# Reading a Nanobody Interface on a YlxR Protein

A lysine sits just beyond a strand of our target, a YlxR domain-containing protein from Prochlorococcus. The starting nanobody uses it in several ways at once: for packing, for hydrogen bonding and for a salt bridge. What does the surface around it ask of a binder?

Target sequence: MIQQRPVLRICISCRKTYDRKNLLKITKDHKQGIMFHKGMGRSAYICKSNKCYSDSKIKKKLQKALKTFLEPQFIEIFEKEITSYNDYPIEGI

Starting nanobody: QVQLQESGGGLVQAGGSLRLSCAVSGITISHYLYYWYRQAPGKQRELVAIIGTAGVTAYADSAKGRFTISRDNTKNTVYLQMDNLKPEDTAVYYCNANNRYGDYWGQGTQVTVSS

Structure prediction before any mutation:
Amino acid sequence: MIQQRPVLRICISCRKTYDRKNLLKITKDHKQGIMFHKGMGRSAYICKSNKCYSDSKIKKKLQKALKTFLEPQFIEIFEKEITSYNDYPIEGI
Amino acid sequence: QVQLQESGGGLVQAGGSLRLSCAVSGITISHYLYYWYRQAPGKQRELVAIIGTAGVTAYADSAKGRFTISRDNTKNTVYLQMDNLKPEDTAVYYCNANNRYGDYWGQGTQVTVSS
Repeated sequence: MIQQRPVLRICISCRKTYDRKNLLKITKDHKQGIMFHKGMGRSAYICKSNKCYSDSKIKKKLQKALKTFLEPQFIEIFEKEITSYNDYPIEGI
Repeated sequence: QVQLQESGGGLVQAGGSLRLSCAVSGITISHYLYYWYRQAPGKQRELVAIIGTAGVTAYADSAKGRFTISRDNTKNTVYLQMDNLKPEDTAVYYCNANNRYGDYWGQGTQVTVSS
């Protein structure tokens, strides 16, 4: 029997709990570095709320959650992925 | 189905240049983030460069100023331009694409930099 349970995670900005599949994930993989949507290691999650993706403190919150410095270019990728990720059609399903 | 095929590796003298290509099929190239990773013998696979869906790039410290990731949507290809190569850059280089729904890897291409 296959059971599906939602995997719940806290949005690093608003601190509310959501189904993980509805969150953007960034990970500091111990061995392979920064990854988006995947990876094993310290991770941070953010919801699709306009308030959350315009959070002026998101850089500080990400670095604290991942326990690592994030170069500005990684932050810029993260910010652009938040604002655009709802625009993509689902493929392979 | 989905394929990522790396090419452009080879043997090059230190100080030289190579351009790696990652041919993408089976997905819409602009809907994914792309990564180059490398793995040297006896070492862990490590990030080299990222290009996001909006085209913003980021690099590992070892690659900054020497390597450039780019994407050509009309050719369905992601590139890694590698300049001023050093023996420490010797590794198998892997192309990786992902978004929330898919995570795809190429088979890798060998880069060998002689001193």

None of these nanobodies has been made or assayed, so every structure and binding effect is a computed prediction. Numbering is sequential along each chain and follows no antibody scheme.

That lysine is target Lys38, met by binder Tyr35, Asn96, Asn98 and Asp103. Among the nanobody's binding loops, CDR2 lies along a target helix carrying Ile77 and Glu81, while CDR1 and CDR3 reach both the strand and the target's C-terminal tail. Each trial mutates the incumbent, the best nanobody so far, and is compared with it.

## Trial 1: Ser30Ala, Gly52Pro and Ala58Val

What happens when Ser30Ala in CDR1 joins Gly52Pro and Ala58Val in CDR2?

Prediction: The variant greatly underperforms in silico, and the starting design stays. Ala58 originally rests against target Gln73 and Phe74, while Ser30 and Gly52 graze target Tyr88 and Glu81, respectively. The variant cannot be placed reliably. Proline may restrict a backbone that needs glycine's freedom, but its effect is not isolated.

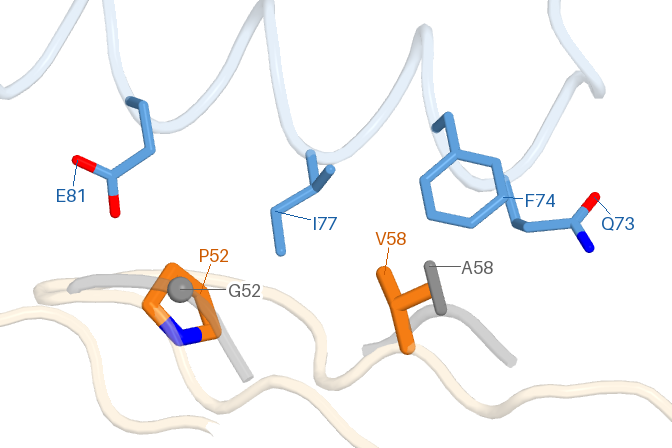
Ala58Val and Gly52Pro, with old side chains gray, new ones orange, and target Gln73, Phe74, Ile77 and Glu81 blue. Dashes in these pictures mark polar contacts in a single prediction; the text goes by what most predictions agree on, which may be fewer bonds.

## Trial 2: Leu33Tyr, Val56Tyr and Asp103Gln

How does the nanobody respond to Leu33Tyr, Val56Tyr and Asp103Gln, one in each CDR?

Prediction: Predicted binding is far weaker, so none is kept. In the incumbent, Leu33 touches target Phe36 and Glu81, Val56 touches target Glu76 and Ile77, and Asp103 pairs with target Lys38. No trustworthy pose emerges. Losing the salt bridge or crowding the helix could be responsible.

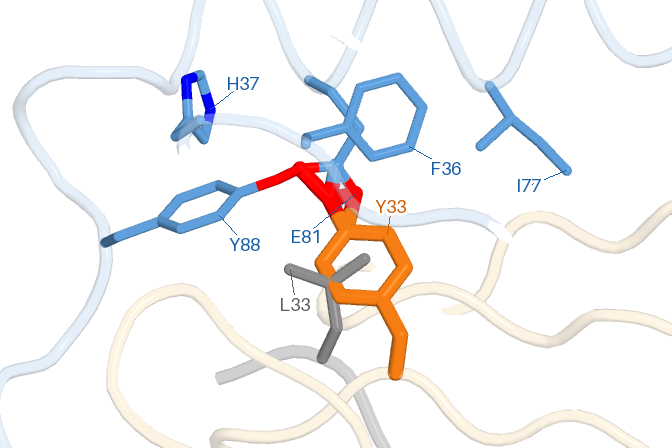
Leu33Tyr beside target Phe36, His37 and Glu81.

## Trial 3: Gly26Tyr, His31Tyr and Val56Ala

Suppose CDR1 takes Gly26Tyr and His31Tyr while CDR2 takes Val56Ala. What follows?

Prediction: This combination outperforms in silico and becomes the incumbent. Tyr31 keeps histidine's packing against target Tyr88 and Pro89, and replaces its hydrogen bond to target Glu91 with packing. Ala56 still reaches target Glu76 and Ile77, and position 26 makes no lasting contact either way. The larger ring may cover the tail better, though the credit cannot be divided.

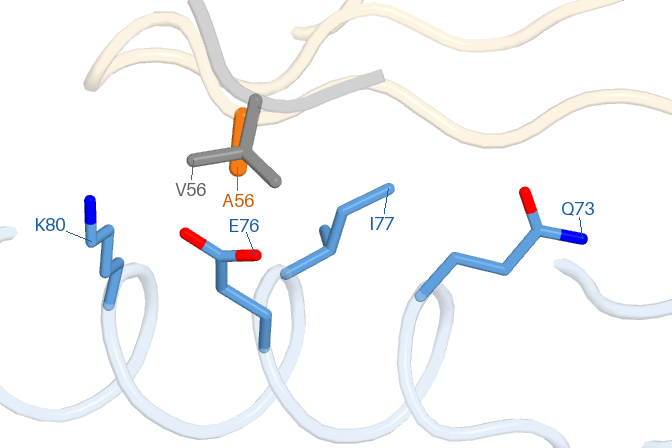
Val56Ala beside target Gln73, Glu76, Ile77 and Lys80.

## Trial 4: Thr57Ile

What does Thr57Ile do by making this CDR2 position more hydrophobic?

Prediction: Predicted binding is essentially unchanged, and threonine stays. Both side chains only brush target Gln73 and Ile77, so the added hydrocarbon probably finds little to cover. Elsewhere, binder Arg100 approaches the similarly charged target Lys48.

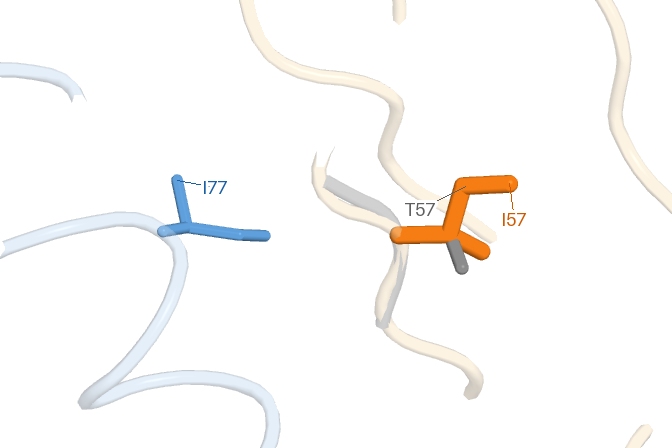
Thr57Ile beside target Ile77.

## Trial 5: Ile27Asn, Tyr35Ile and Gly52Asp

Where do Ile27Asn and Tyr35Ile in CDR1, with Gly52Asp in CDR2, take us?

Prediction: They are predicted to destabilize the complex severely and are dropped. Ile27 and Gly52 hardly touch the target, but Tyr35 hydrogen-bonds to the backbone of target Phe36 and leans on target Lys38. Without a dependable new pose, we can only infer causes: isoleucine lacks the bonding hydroxyl, and aspartate could repel target Glu81.

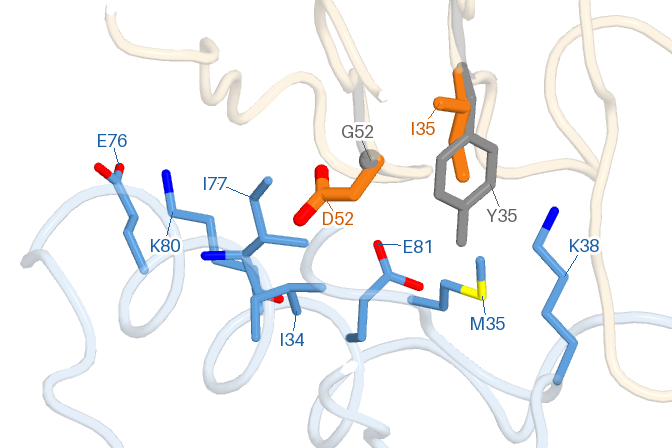
Tyr35Ile and Gly52Asp laid onto the earlier pose, near target Met35, Lys38, Ile77 and Glu81.

## Trial 6: Ala56Pro and Thr57Tyr

What would you expect from the neighboring CDR2 mutations Ala56Pro and Thr57Tyr?

Prediction: The predicted effect is strongly negative, and the incumbent stands. Ala56 lies against target Glu76 and Ile77, with Thr57 at the edge of the interface. The variant's placement is too uncertain to give new contacts. A rigid proline beside a bulky ring may distort this stretch.

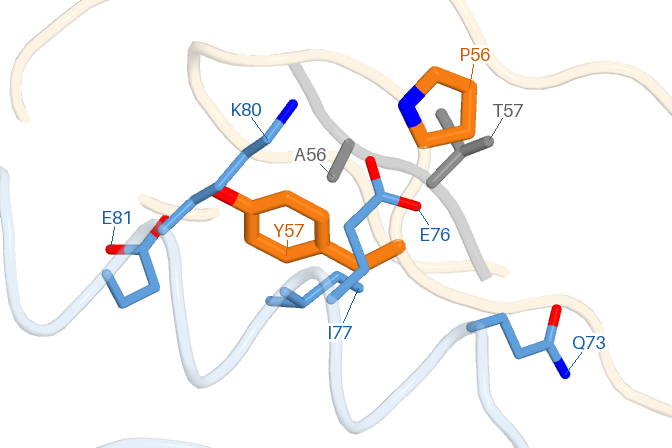
Ala56Pro and Thr57Tyr laid onto the earlier pose, near target Gln73, Glu76 and Ile77.

## Trial 7: Gly52Phe and Arg100Ile

How do two hydrophobic replacements fare, Gly52Phe in CDR2 and Arg100Ile in CDR3?

Prediction: The pair underperforms in silico by a wide margin and is discarded. Arg100 had packed against target His37 and Tyr85 and hydrogen-bonded to the latter, which isoleucine's side chain cannot do. Phenylalanine may also lack room near target Ile77 and Glu81. No reliable pose is available to separate these possibilities.

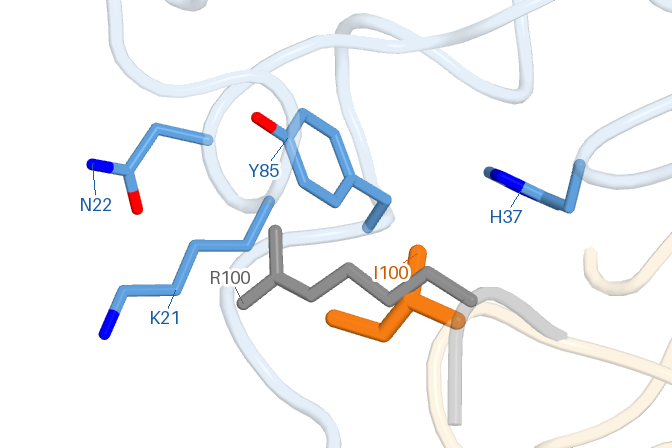
Arg100Ile laid onto the earlier pose, near target Lys21, His37 and Tyr85.

## Trial 8: Ile27Leu and Tyr104Trp

What comes of Ile27Leu in CDR1 together with Tyr104Trp in CDR3?

Prediction: Predicted binding is stronger, and both enter the incumbent. The old side chains only skim the tail, whereas Leu27 settles against target Glu91 and Trp104 against target Gly92. Glycine leaves its backbone exposed, which may suit a broad ring, although either mutation could supply the gain.

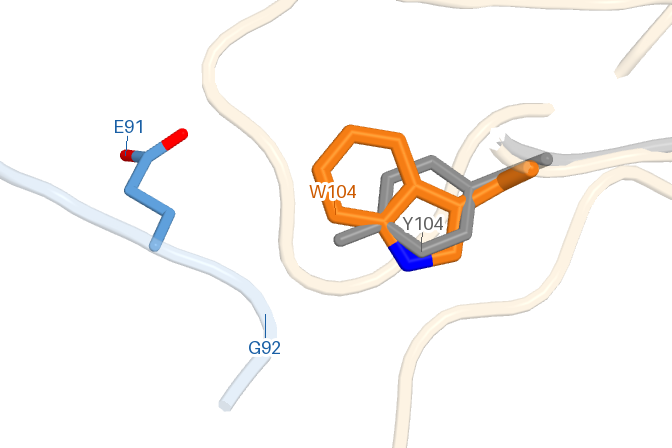
Tyr104Trp beside target Glu91 and Gly92.

## Trial 9: Tyr31Arg, Leu33Ile and Ala56Val

What if Tyr31Arg and Leu33Ile in CDR1 accompany the CDR2 reversal Ala56Val?

Prediction: The predicted effect is negative, so the incumbent remains. Ile33 and Val56 keep their predecessors' partners. Arg31 holds target Tyr88 but loses target Pro89 and Glu91, suggesting that a flexible chain covers the tail less well than tyrosine. New CDR3 contacts with target Asp87, Tyr88 and Pro89 apparently do not compensate.

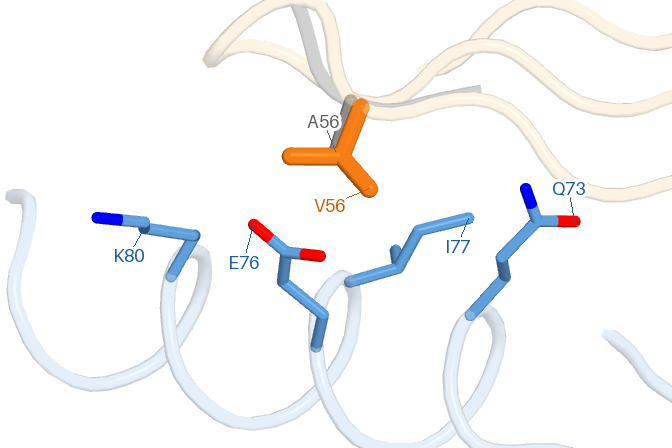
Ala56Val beside target Gln73, Glu76, Ile77 and Lys80.

## Trial 10: Leu27Asn, Tyr35Gln and Trp104Ser

How does the interface take the polar replacements Leu27Asn, Tyr35Gln and Trp104Ser?

Prediction: Predicted binding is much weaker, and all are rejected. Positions 27 and 104 let go of target Glu91 and Gly92, and binder Thr28 loses its hydrogen bonds to that glutamate. Gln35 misses the backbone of target Phe36 and scarcely reaches target Lys38. The hold on both strand and tail seems to suffer.

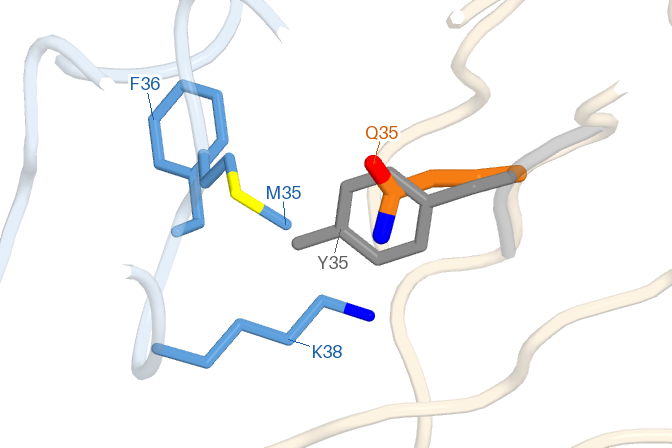
Tyr35Gln beside target Met35, Phe36 and Lys38.

## Trial 11: Tyr31Ile, Ala56Ser and Tyr101Phe

What is the net result of Tyr31Ile, Ala56Ser and Tyr101Phe, spread across the CDRs?

Prediction: The set is predicted to destabilize the complex greatly and is left behind. Ser56 adds a hydrogen bond to target Glu76, and position 101 shifts from target Ile90 to Pro89. Ile31 gives up target Tyr88, Pro89 and Glu91 for Asn86, while binder Tyr32 loses its bond to target Glu91. Disruption along the tail plausibly outweighs the new bond.

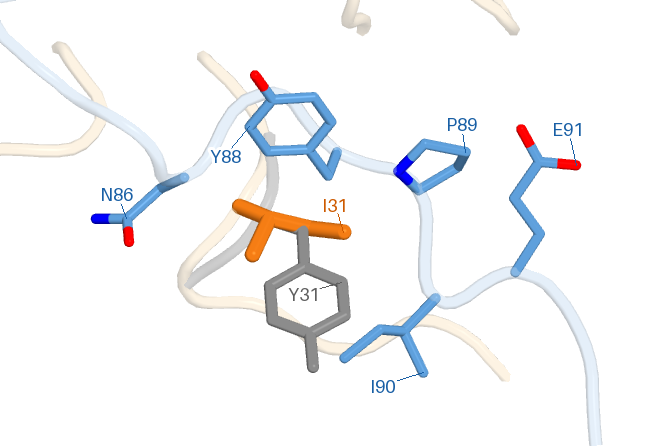
Tyr31Ile beside target Asn86, Tyr88, Pro89 and Glu91.

## Trial 12: Ala54Gln

What happens when Ala54Gln lengthens a CDR2 side chain?

Prediction: The mutation is predicted to stabilize the complex and joins the incumbent. Gln54 keeps alanine's contact with target Lys80 and adds a hydrogen bond to target Tyr88, which binder Thr53 now also touches. Its length and amide tip probably help it link helix and tail. Farther off, binder Arg100 leaves target Lys48, meets target Asn86 and loses its bond to target Tyr85.

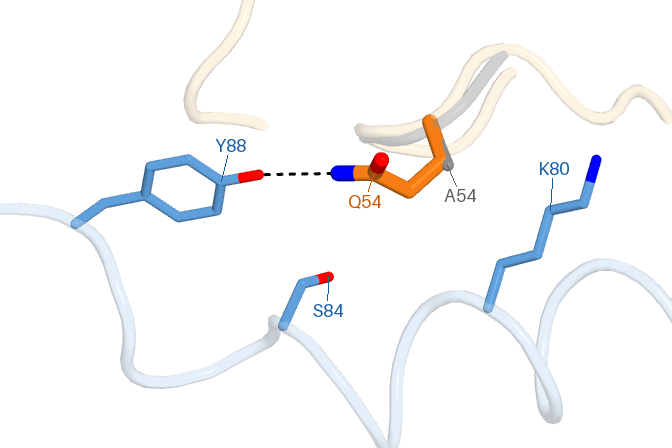
Ala54Gln beside target Lys80, Ser84 and Tyr88.

## Trial 13: Asn99Pro

How does CDR3 respond to Asn99Pro?

Prediction: The variant underperforms heavily in silico, so asparagine stays. Asn99 only grazes target His37, and Pro99 has no persistent partner, yet the nanobody adopts a different pose. So small a contact hardly explains the result. Proline may instead reshape the loop that positions binder Asn98 and Arg100.

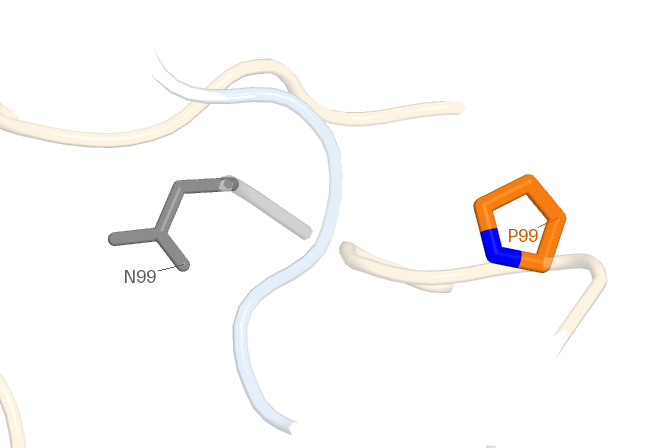
Asn99Pro with the old binder laid onto the new pose and no target residue close enough to draw.

## Trial 14: Leu27Trp

What does Leu27Trp do by placing a large ring in CDR1?

Prediction: Predicted binding is weaker, and leucine is retained. In the current incumbent, Leu27 lightly touches target Glu91 and Gly92. Trp27 packs against that glutamate, but binder Val2 loses target Gly92, and binder Tyr32 and Arg45 lose hydrogen bonds to target Glu91 and Gln32, respectively. The ring may gain its contact at the expense of others.

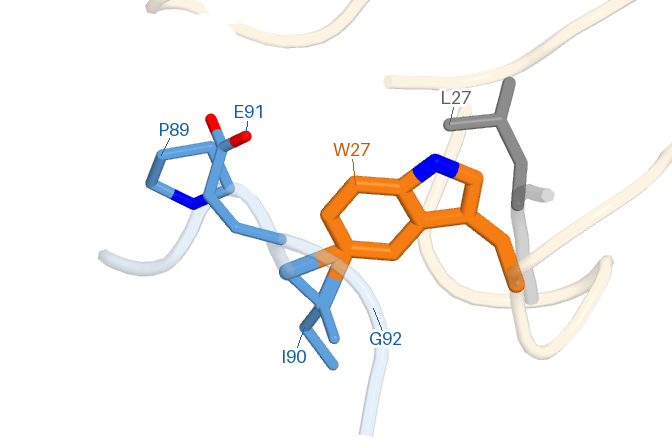
Leu27Trp beside target Pro89, Ile90, Glu91 and Gly92.

## Trial 15: Tyr35Val

What do we see with Tyr35Val alone, facing the target strand?

Prediction: The predicted effect is large and negative, and tyrosine stays. Valine loses both the hydrogen bond to the backbone of target Phe36 and the packing against target Lys38. Other contacts rearrange, with binder Tyr37 leaving target Met35 to bond with the backbone of target Ile34. Together with the isoleucine and glutamine variants, this suggests a need for tyrosine's reach, ring and hydroxyl.

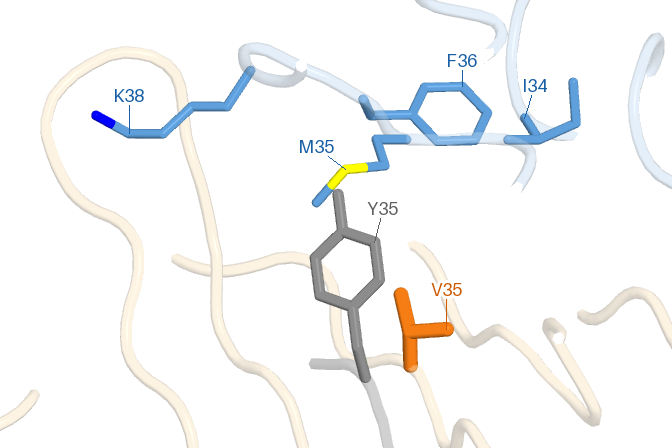
Tyr35Val beside target Ile34, Met35, Phe36 and Lys38.

## Trial 16: Tyr31Asp and Tyr59Phe

How do Tyr31Asp in CDR1 and Tyr59Phe in CDR2 compare with the tyrosines they replace?

Prediction: The pair underperforms in silico and is not adopted. Position 59 bonds to target Gln73 through its backbone, so phenylalanine preserves that link. Asp31 loses hold of target Tyr88, Pro89 and Glu91, and binder Thr28 stops bonding to that glutamate. A short acid probably offers little packing surface and may repel the acidic tail.

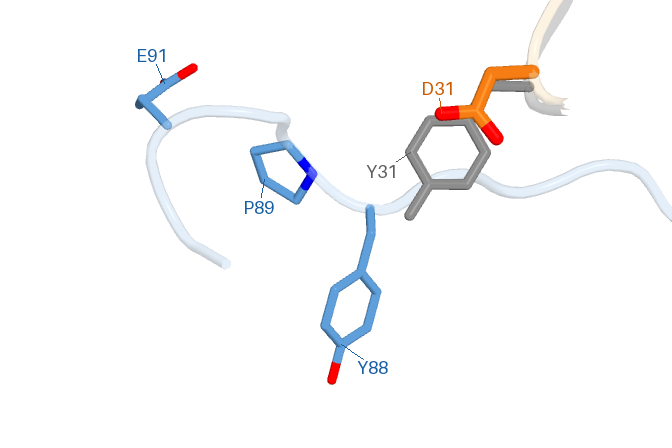
Tyr31Asp beside target Tyr88, Pro89 and Glu91.

## Trial 17: Leu33Tyr

What does the CDR1 mutation Leu33Tyr do on its own?

Prediction: The predicted effect is about neutral, and leucine stays. Tyr33 keeps target Phe36 and Glu81, adds target His37 and hydrogen-bonds to the glutamate. Meanwhile, binder Thr53 and Arg100 lose packing against target Tyr88 and Asn86, respectively, so gains and losses may cancel. This mutation alone is therefore unlikely to explain trial 2.

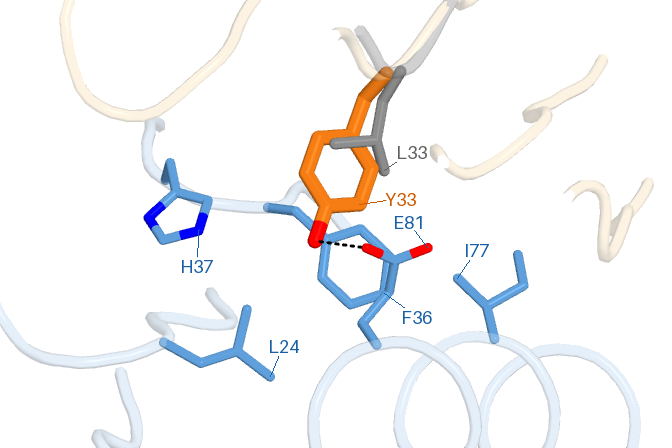
Leu33Tyr beside target Phe36, His37, Ile77 and Glu81.

## Trial 18: Ser30Pro, Tyr31Trp and Gln54Leu

Now take Ser30Pro and Tyr31Trp in CDR1 with Gln54Leu in CDR2. What changes?

Prediction: Predicted binding is far weaker, and the incumbent holds. Pro30 has no stable contact, and Trp31 keeps target Tyr88 and Pro89 but loses target Glu91, as does binder Thr28. Leu54 touches target Lys80 and Ser84 but cannot supply glutamine's bond to target Tyr88. Lost hydrogen bonds may matter, though no mutation can be singled out.

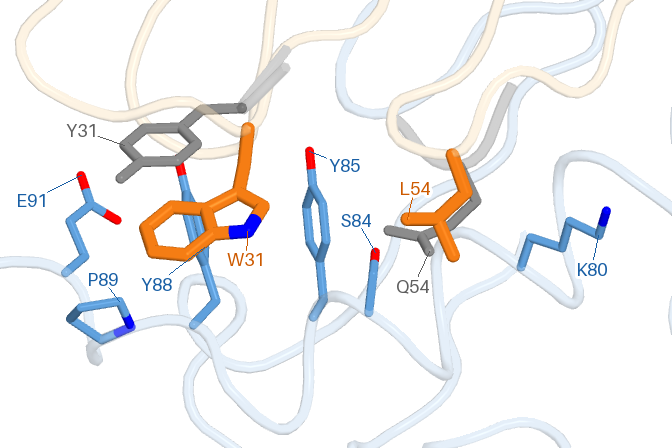
Gln54Leu and Tyr31Trp beside target Lys80, Ser84, Tyr88, Pro89 and Glu91.

## Trial 19: Trp104Arg

What happens when Trp104Arg puts a positive CDR3 charge near the acidic tail?

Prediction: It is predicted to destabilize the complex sharply, and tryptophan stays. Trp104 now only skims target Glu91 and Gly92, and arginine grazes the glutamate without forming a salt bridge. Binder Val2, Arg45 and Thr53 lose contacts, although binder Arg100 gains a salt bridge to target Asp87. The direct contacts do not explain so large an effect; tryptophan may help organize its neighbors.

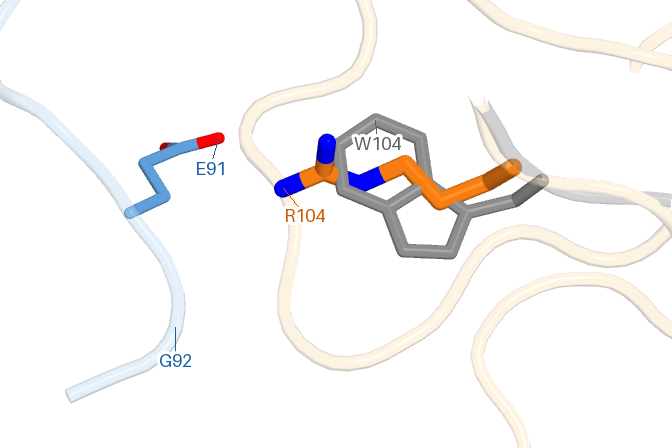
Trp104Arg beside target Glu91 and Gly92.

## The overall best design

The incumbent from trial 12 carries Gly26Tyr, Ile27Leu, His31Tyr, Ala54Gln, Val56Ala and Tyr104Trp. It far outperforms the starting nanobody in silico, and its interface is modelled with confidence.

Final nanobody: QVQLQESGGGLVQAGGSLRLSCAVSYLTISYYLYYWYRQAPGKQRELVAIIGTQGATAYADSAKGRFTISRDNTKNTVYLQMDNLKPEDTAVYYCNANNRYGDWWGQGTQVTVSS

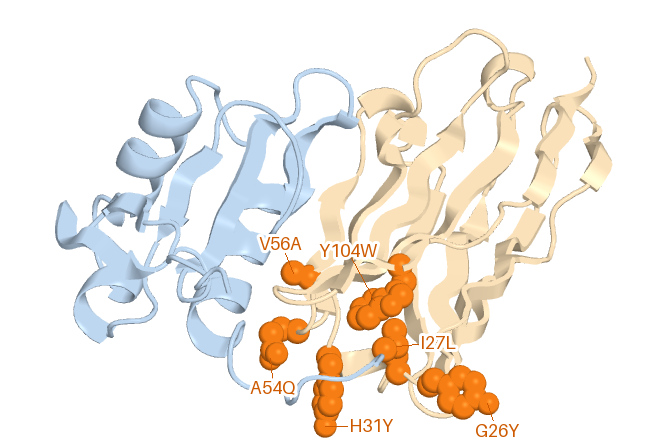
The whole final complex, with the target pale blue, the binder pale orange and side chains that differ from the start as orange spheres.

## What does this target want from a binder?

At the strand, the predictions favor binder Tyr35, which reaches both the backbone of target Phe36 and target Lys38. Binder Asn96, Asn98 and Asp103 complete that polar network, and Arg100 lies against target His37 and Tyr85, though none of these is varied alone. Binder position 33 accepts leucine or tyrosine.

Along the helix, they favor glutamine at binder position 54, long and polar enough to touch target Lys80 while bonding to target Tyr88. Binder Ile50 covers target Phe74 and Ile77, and binder Thr53 bonds to target Glu81. Small residues appear preferable at binder positions 52, 56 and 58, on the evidence of combined mutations only.

At the tail, they favor binder Tyr31 across target Tyr88, Pro89 and Glu91, supported by leucine at 27 and tryptophan at 104, with binder Thr28 and Tyr32 hydrogen-bonding to the glutamate.

The predictions argue against shortening binder Tyr35, and against proline at 99, tryptophan at 27 or arginine at 104. Every variant that replaces binder Tyr31 or Gly52 also underperforms in silico, always alongside other mutations. A new contact seems worth having only when the rest of the modelled interface largely survives it.